Scientist: The target is a plasmid stabilization protein: MFKIFWLESAVDDLARLKAFLEKASPKAASIAAKLIKNATNKLQEFPLIGQDVEGLEDFYDIFIEFGASGYHLRYRVFNQKIYIIHIKHARELSFK

The starting design is a nanobody: EVQVVESGGGLVQPGGSLRLSCAASGFTPSMRLTSMAWYRQAPGNQHERVAIILSSGSTNYPDSVKGRFTISRDNAKNTGYLQMNSLKSEDTAVYYCARKVTNRARGKSYYYWGQGTQVTVSS

How does it sit?

Colleague: Every structure and outcome here is predicted, and none is measured. With residues numbered sequentially along each chain, the binder's CDR2 lies against target Phe2, Glu57, Asp58, Val77 and Gln80. CDR3 follows the target loop from Leu48 to Asp52, while framework residues Tyr39 and Trp113 rest on target Phe46. Each mutation is made in the incumbent, the best binder design so far.

Scientist: I'm worried Ile52Trp might wreck binding. Should I be?

Colleague: Yes, binding is predicted to worsen sharply. Ile52 nestles against target Phe2 and Leu48, and with tryptophan no reliable pose emerges. The double ring is probably too large for this hydrophobic spot.

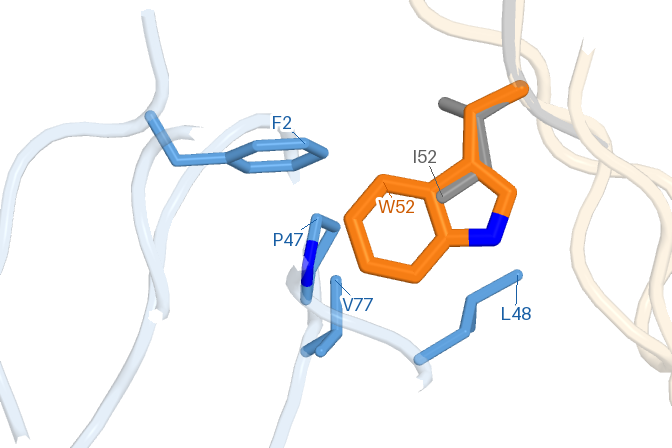
Ile52Trp overlaid on the earlier pose near target Phe2 and Leu48, with the old side chain gray, the new orange and target residues blue. Each close-up shows one of several predicted models, with close polar atoms joined by dashes; the text goes by what most predictions agree on, which may be fewer bonds.

Scientist: Is Ser109Gln likely to be harmful?

Colleague: Yes, it is predicted to be very harmful. Ser109 in CDR3 hydrogen-bonds to target Gln51 and the backbone of Asp52. Glutamine leaves the docking uncertain, perhaps because so close an approach needs a short side chain.

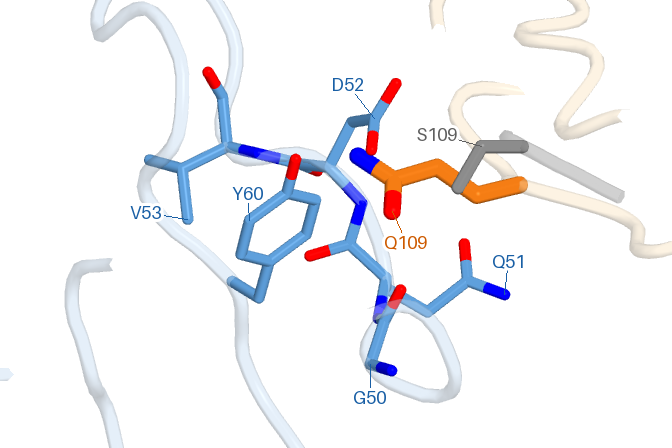
Ser109Gln on the earlier pose, beside target Gln51 and Asp52.

Scientist: Would Lys100Leu disrupt binding?

Colleague: Yes, predicted binding is badly disrupted. Lys100 in CDR3 forms a salt bridge with target Asp52 and hydrogen-bonds to the backbone of Leu48 and Gly50. Leucine's side chain can do neither, and no convincing complex results.

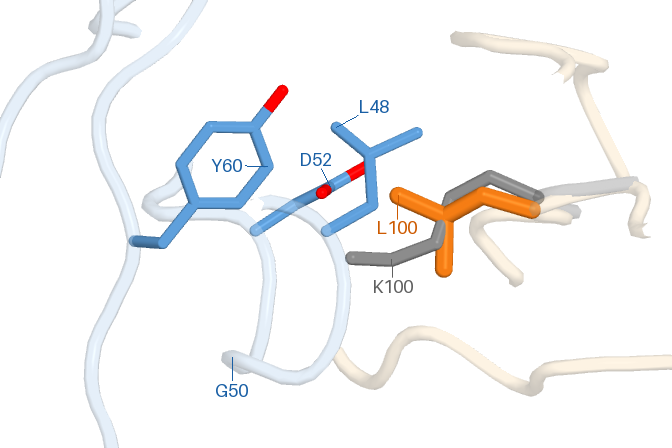
Lys100Leu on the earlier pose, near target Leu48, Gly50 and Asp52.

Scientist: Should I worry about Leu54Trp?

Colleague: Yes, expected binding falls steeply. Leu54 in CDR2 fits against target Asp58 and Val77. Tryptophan may crowd them, and the binder's placement becomes unclear.

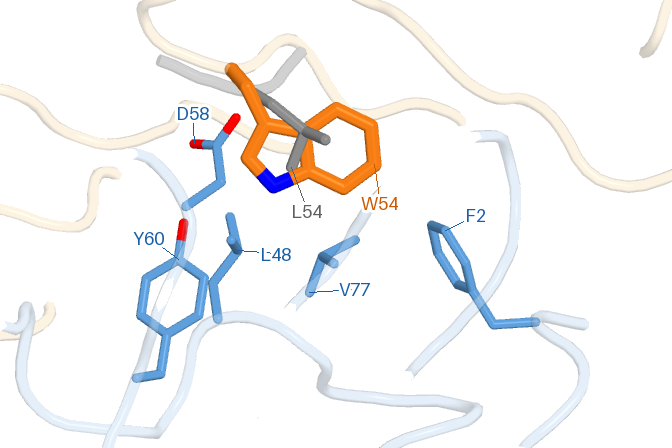
Leu54Trp on the earlier pose, near target Asp58 and Val77.

Scientist: Is going smaller with Leu54Ser likely to hurt?

Colleague: Yes, the prediction is again far worse, with no dependable pose. Serine presumably cannot replace leucine's nonpolar contact with target Val77.

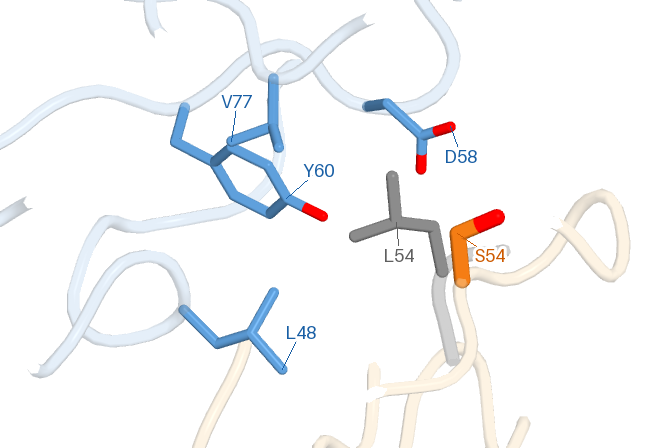
Leu54Ser on the earlier pose, near target Asp58 and Val77.

Scientist: Would Thr34Ser, Ser56Gly and Asn60Asp together disrupt binding?

Colleague: Yes, computed binding is weaker. In the incumbent, Thr34 grazes target Asp52, Ser56 hydrogen-bonds to target Asp58, and Asn60 leans on target Phe2 and Gln80. Glycine removes a hydroxyl and aspartate adds a charge, but the new arrangement is uncertain and no single mutation can be blamed.

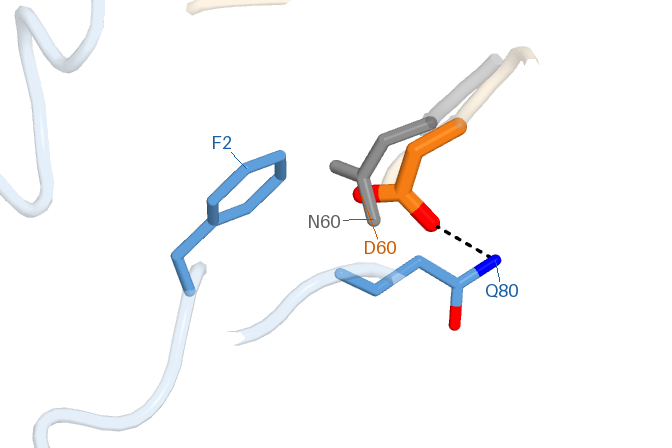
Asn60Asp beside target Phe2 and Gln80.

Scientist: I'm worried about Thr102Ile. Should I be?

Colleague: No, it is predicted to enhance binding, and this design becomes the incumbent. Thr102 in CDR3 hydrogen-bonds to target Asp52. Isoleucine packs against that residue instead, and binder Ser109 gains a hydrogen bond to it. The aspartate thus keeps a polar partner, which may make the trade worthwhile.

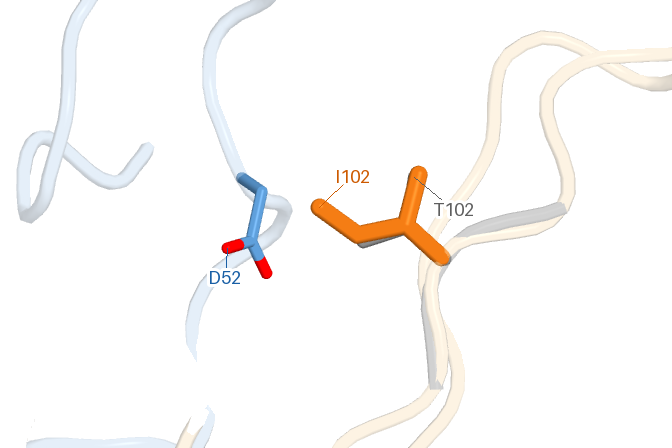
Thr102Ile beside target Asp52.

Scientist: Is Leu54Asn likely to be harmful?

Colleague: Yes, predicted binding is far weaker, and the pose is unresolved. Asparagine is near leucine's size but polar. Taken with tryptophan and serine, it suggests that the patch by target Val77 needs both moderate size and hydrophobicity.

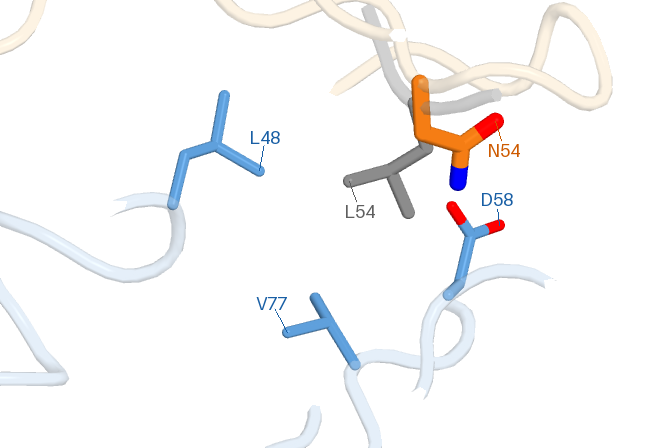
Leu54Asn on the earlier pose, near target Asp58 and Val77.

Scientist: Would Lys108Ser disrupt binding?

Colleague: Yes, severely, according to the prediction. Lys108 in CDR3 only brushes target Gln51, yet the serine design cannot be placed reliably. The contacts don't explain this.

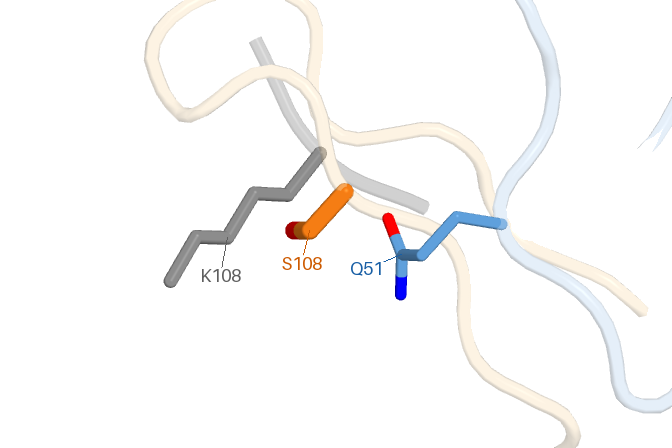
Lys108Ser on the earlier pose, beside target Gln51.

Scientist: Might Ser109Arg wreck binding?

Colleague: Yes, binding is expected to worsen greatly. Ser109 now bonds to both the backbone and side chain of target Asp52. Arginine could in principle pair with that acid, but gives no clear pose. As with glutamine, length is the likely problem.

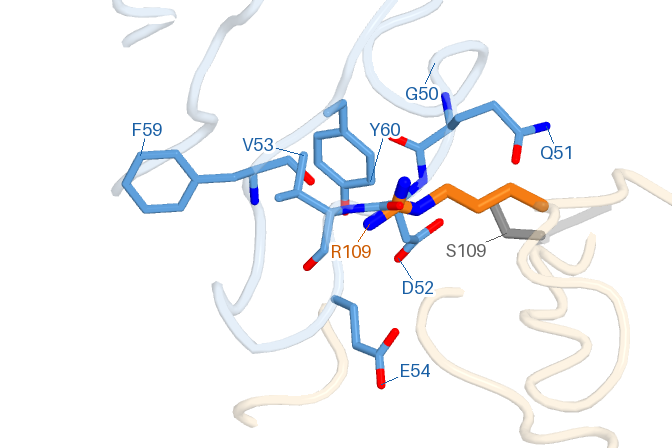
Ser109Arg on the earlier pose, near target Gln51, Asp52 and Glu54.

Scientist: Is Ser55Ala likely to be harmful?

Colleague: No, it is predicted to be beneficial, and joins Ile102 in the incumbent. This CDR2 position loses a side-chain hydrogen bond to target Asp58 but keeps its backbone bond there and its contact with target Glu57. Possibly the hydroxyl's bond does not repay the cost of shedding water.

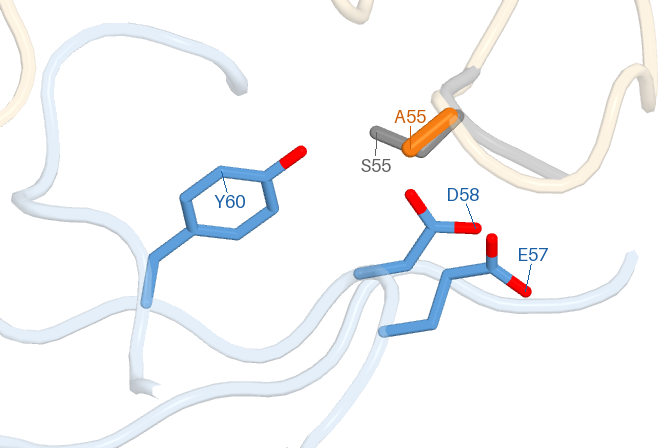
Ser55Ala beside target Glu57 and Asp58.

Scientist: Would Ala37Lys, Ala55Trp and Tyr111Arg together disrupt binding?

Colleague: Yes, modelled binding is far worse, with no trustworthy pose. Ala37 skims target Leu48, Ala55 meets target Glu57 and Asp58, and Tyr111 covers target Leu48 and Ile49. Charges beside that hydrophobic pair could be responsible, as could bulk in CDR2.

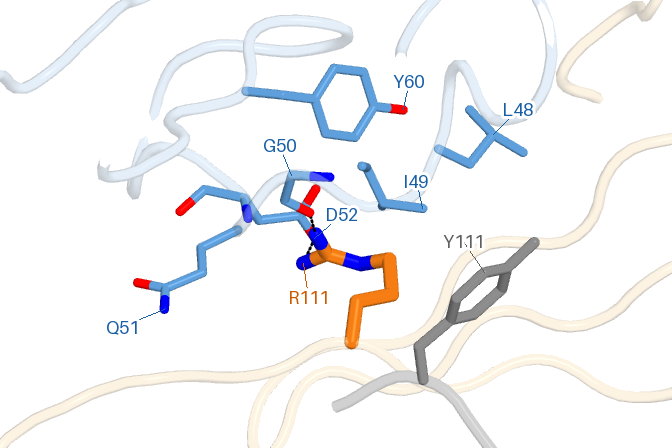
Tyr111Arg near target Leu48 and Ile49.

Scientist: I'm worried Asn60Tyr might spoil binding. Should I be?

Colleague: No, it seems to leave predicted binding alone, so the incumbent keeps Asn60. Tyrosine retains the contacts with target Phe2 and Gln80 and reaches Asn79, exchanging a hydrogen bond to Gln80 for one to Asn79's backbone. Gain and loss may cancel.

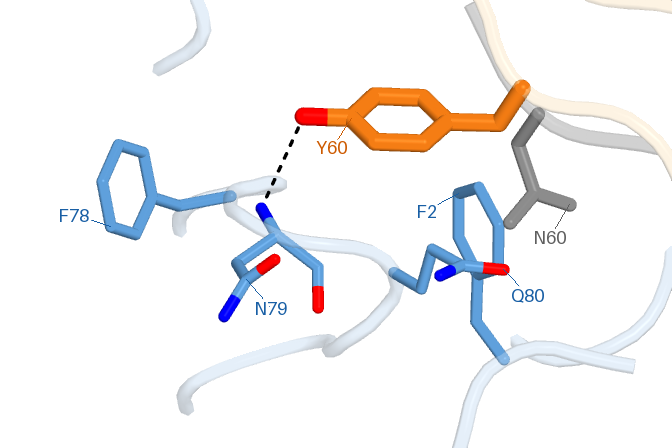
Asn60Tyr near target Phe2, Asn79 and Gln80.

Scientist: Is Ile102Gln likely to be harmful?

Colleague: Yes, expected binding is weaker, so Ile102 stays. Isoleucine rests against target Asp52, whereas glutamine hardly meets it. Together with threonine, this suggests packing matters more here than a polar group.

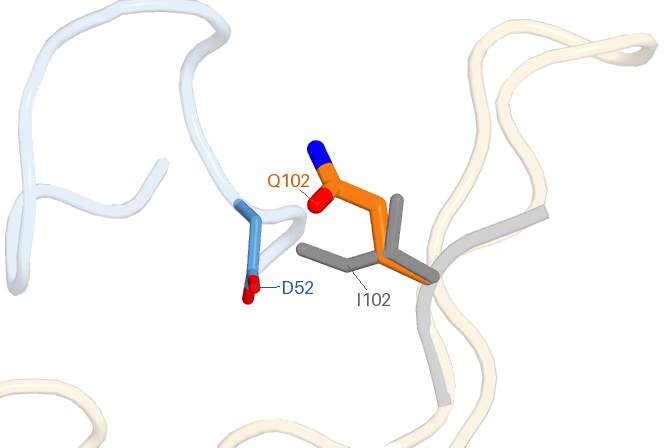
Ile102Gln beside target Asp52.

Scientist: Would Met31Tyr, Val101Ala and Tyr111Leu together disrupt binding?

Colleague: No, they enhance predicted binding, and all three enter the incumbent. Binder positions 31 and 101 make no lasting target contact before or after. Leu111 covers target Leu48 and Ile49 as tyrosine does, and binder Lys100 now packs against Leu48 too. CDR3 may settle more snugly, but the credit cannot be assigned to one mutation.

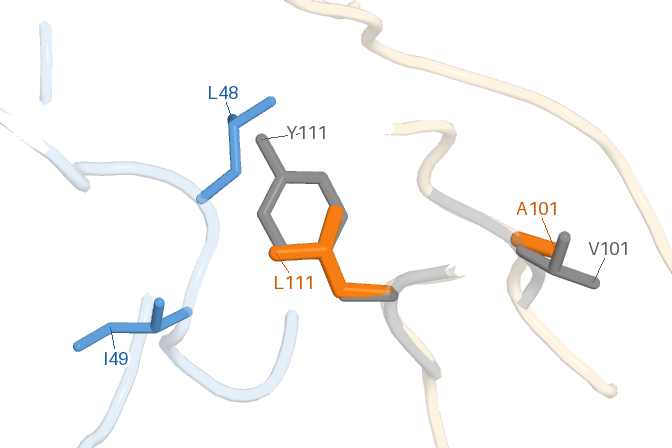
Tyr111Leu and Val101Ala, with target Leu48 and Ile49.

Scientist: Should I worry about combining Thr34Ile, Ser56Asp and Ser109Ile?

Colleague: Yes, binding is predicted to worsen drastically, and the docking is doubtful. Thr34 has only glancing contact with target Asp52, but Ser56 hydrogen-bonds to target Asp58, and Ser109 to target Gln51 and Asp52. Losing either hydroxyl could matter, though this design cannot separate the effects.

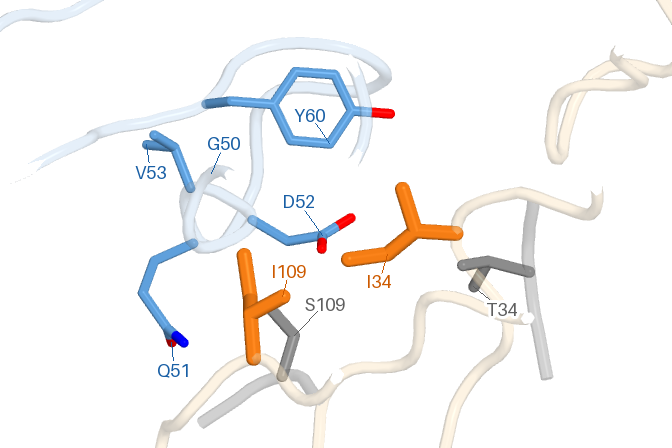
Ser109Ile and Thr34Ile on the earlier pose, with target Gln51 and Asp52.

Scientist: Is Lys100Phe likely to be harmful?

Colleague: Yes, computed binding drops heavily, with no settled pose. A ring might mimic lysine's packing against target Leu48, but not its backbone hydrogen bonds or its salt bridge to target Asp52. As with leucine, the charged tip seems to be what is missing.

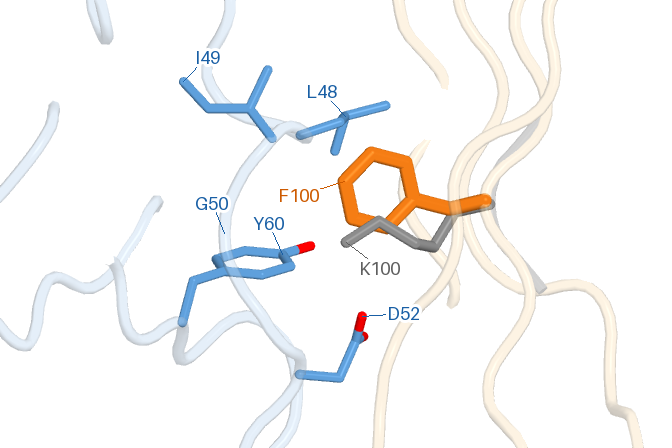
Lys100Phe on the earlier pose, near target Leu48, Gly50 and Asp52.

Scientist: Would Ser56Asp alone disrupt binding?

Colleague: Yes, predicted binding is severely disrupted. Ser56 bonds to target Asp58 through both backbone and side chain, while aspartate yields no credible complex, plausibly because the two acids repel. This mutation could by itself account for the loss in the earlier triple containing it.

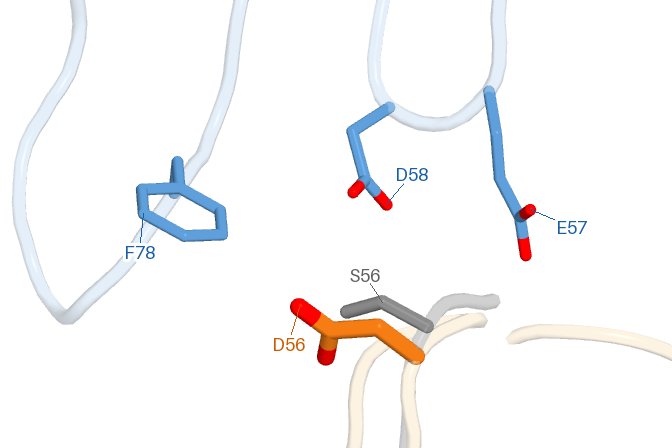
Ser56Asp near target Glu57 and Asp58.

Scientist: Which design ranks highest overall?

Colleague: The one carrying Met31Tyr, Ser55Ala, Val101Ala, Thr102Ile and Tyr111Leu. It has a confidently modelled interface and is predicted to bind far better than the start: EVQVVESGGGLVQPGGSLRLSCAASGFTPSYRLTSMAWYRQAPGNQHERVAIILASGSTNYPDSVKGRFTISRDNAKNTGYLQMNSLKSEDTAVYYCARKAINRARGKSYLYWGQGTQVTVSS

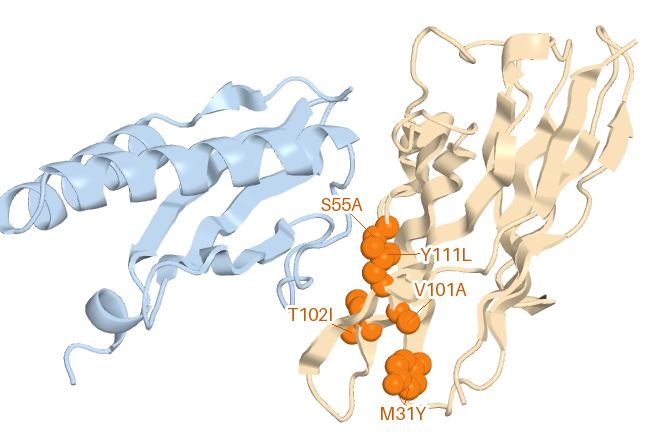
The final complex, with the target pale blue, the binder pale orange and side chains that differ from the start as orange spheres.

Scientist: So what does this target want from a binder?

Colleague: Around target Asp52, the predictions favor a charged lysine at binder position 100, a small serine at 109 and a nonpolar isoleucine at 102. Beside target Asp58, they favor alanine at 55 and a hydrogen-bonding serine at 56. Medium-sized hydrophobic residues, binder Ile52, Leu54 and Leu111, cover target Phe2, Leu48, Ile49 and Val77, though Leu111 is supported only as part of a group. The framework aromatics on target Phe46 are never varied, and binder position 60 accepts asparagine or tyrosine.

The predictions argue against tryptophan at binder positions 52 and 54, polar residues at 54, an acid at 56, hydrophobic replacements at 100 and long side chains at 109. They also favor keeping Lys108, despite its slight contact.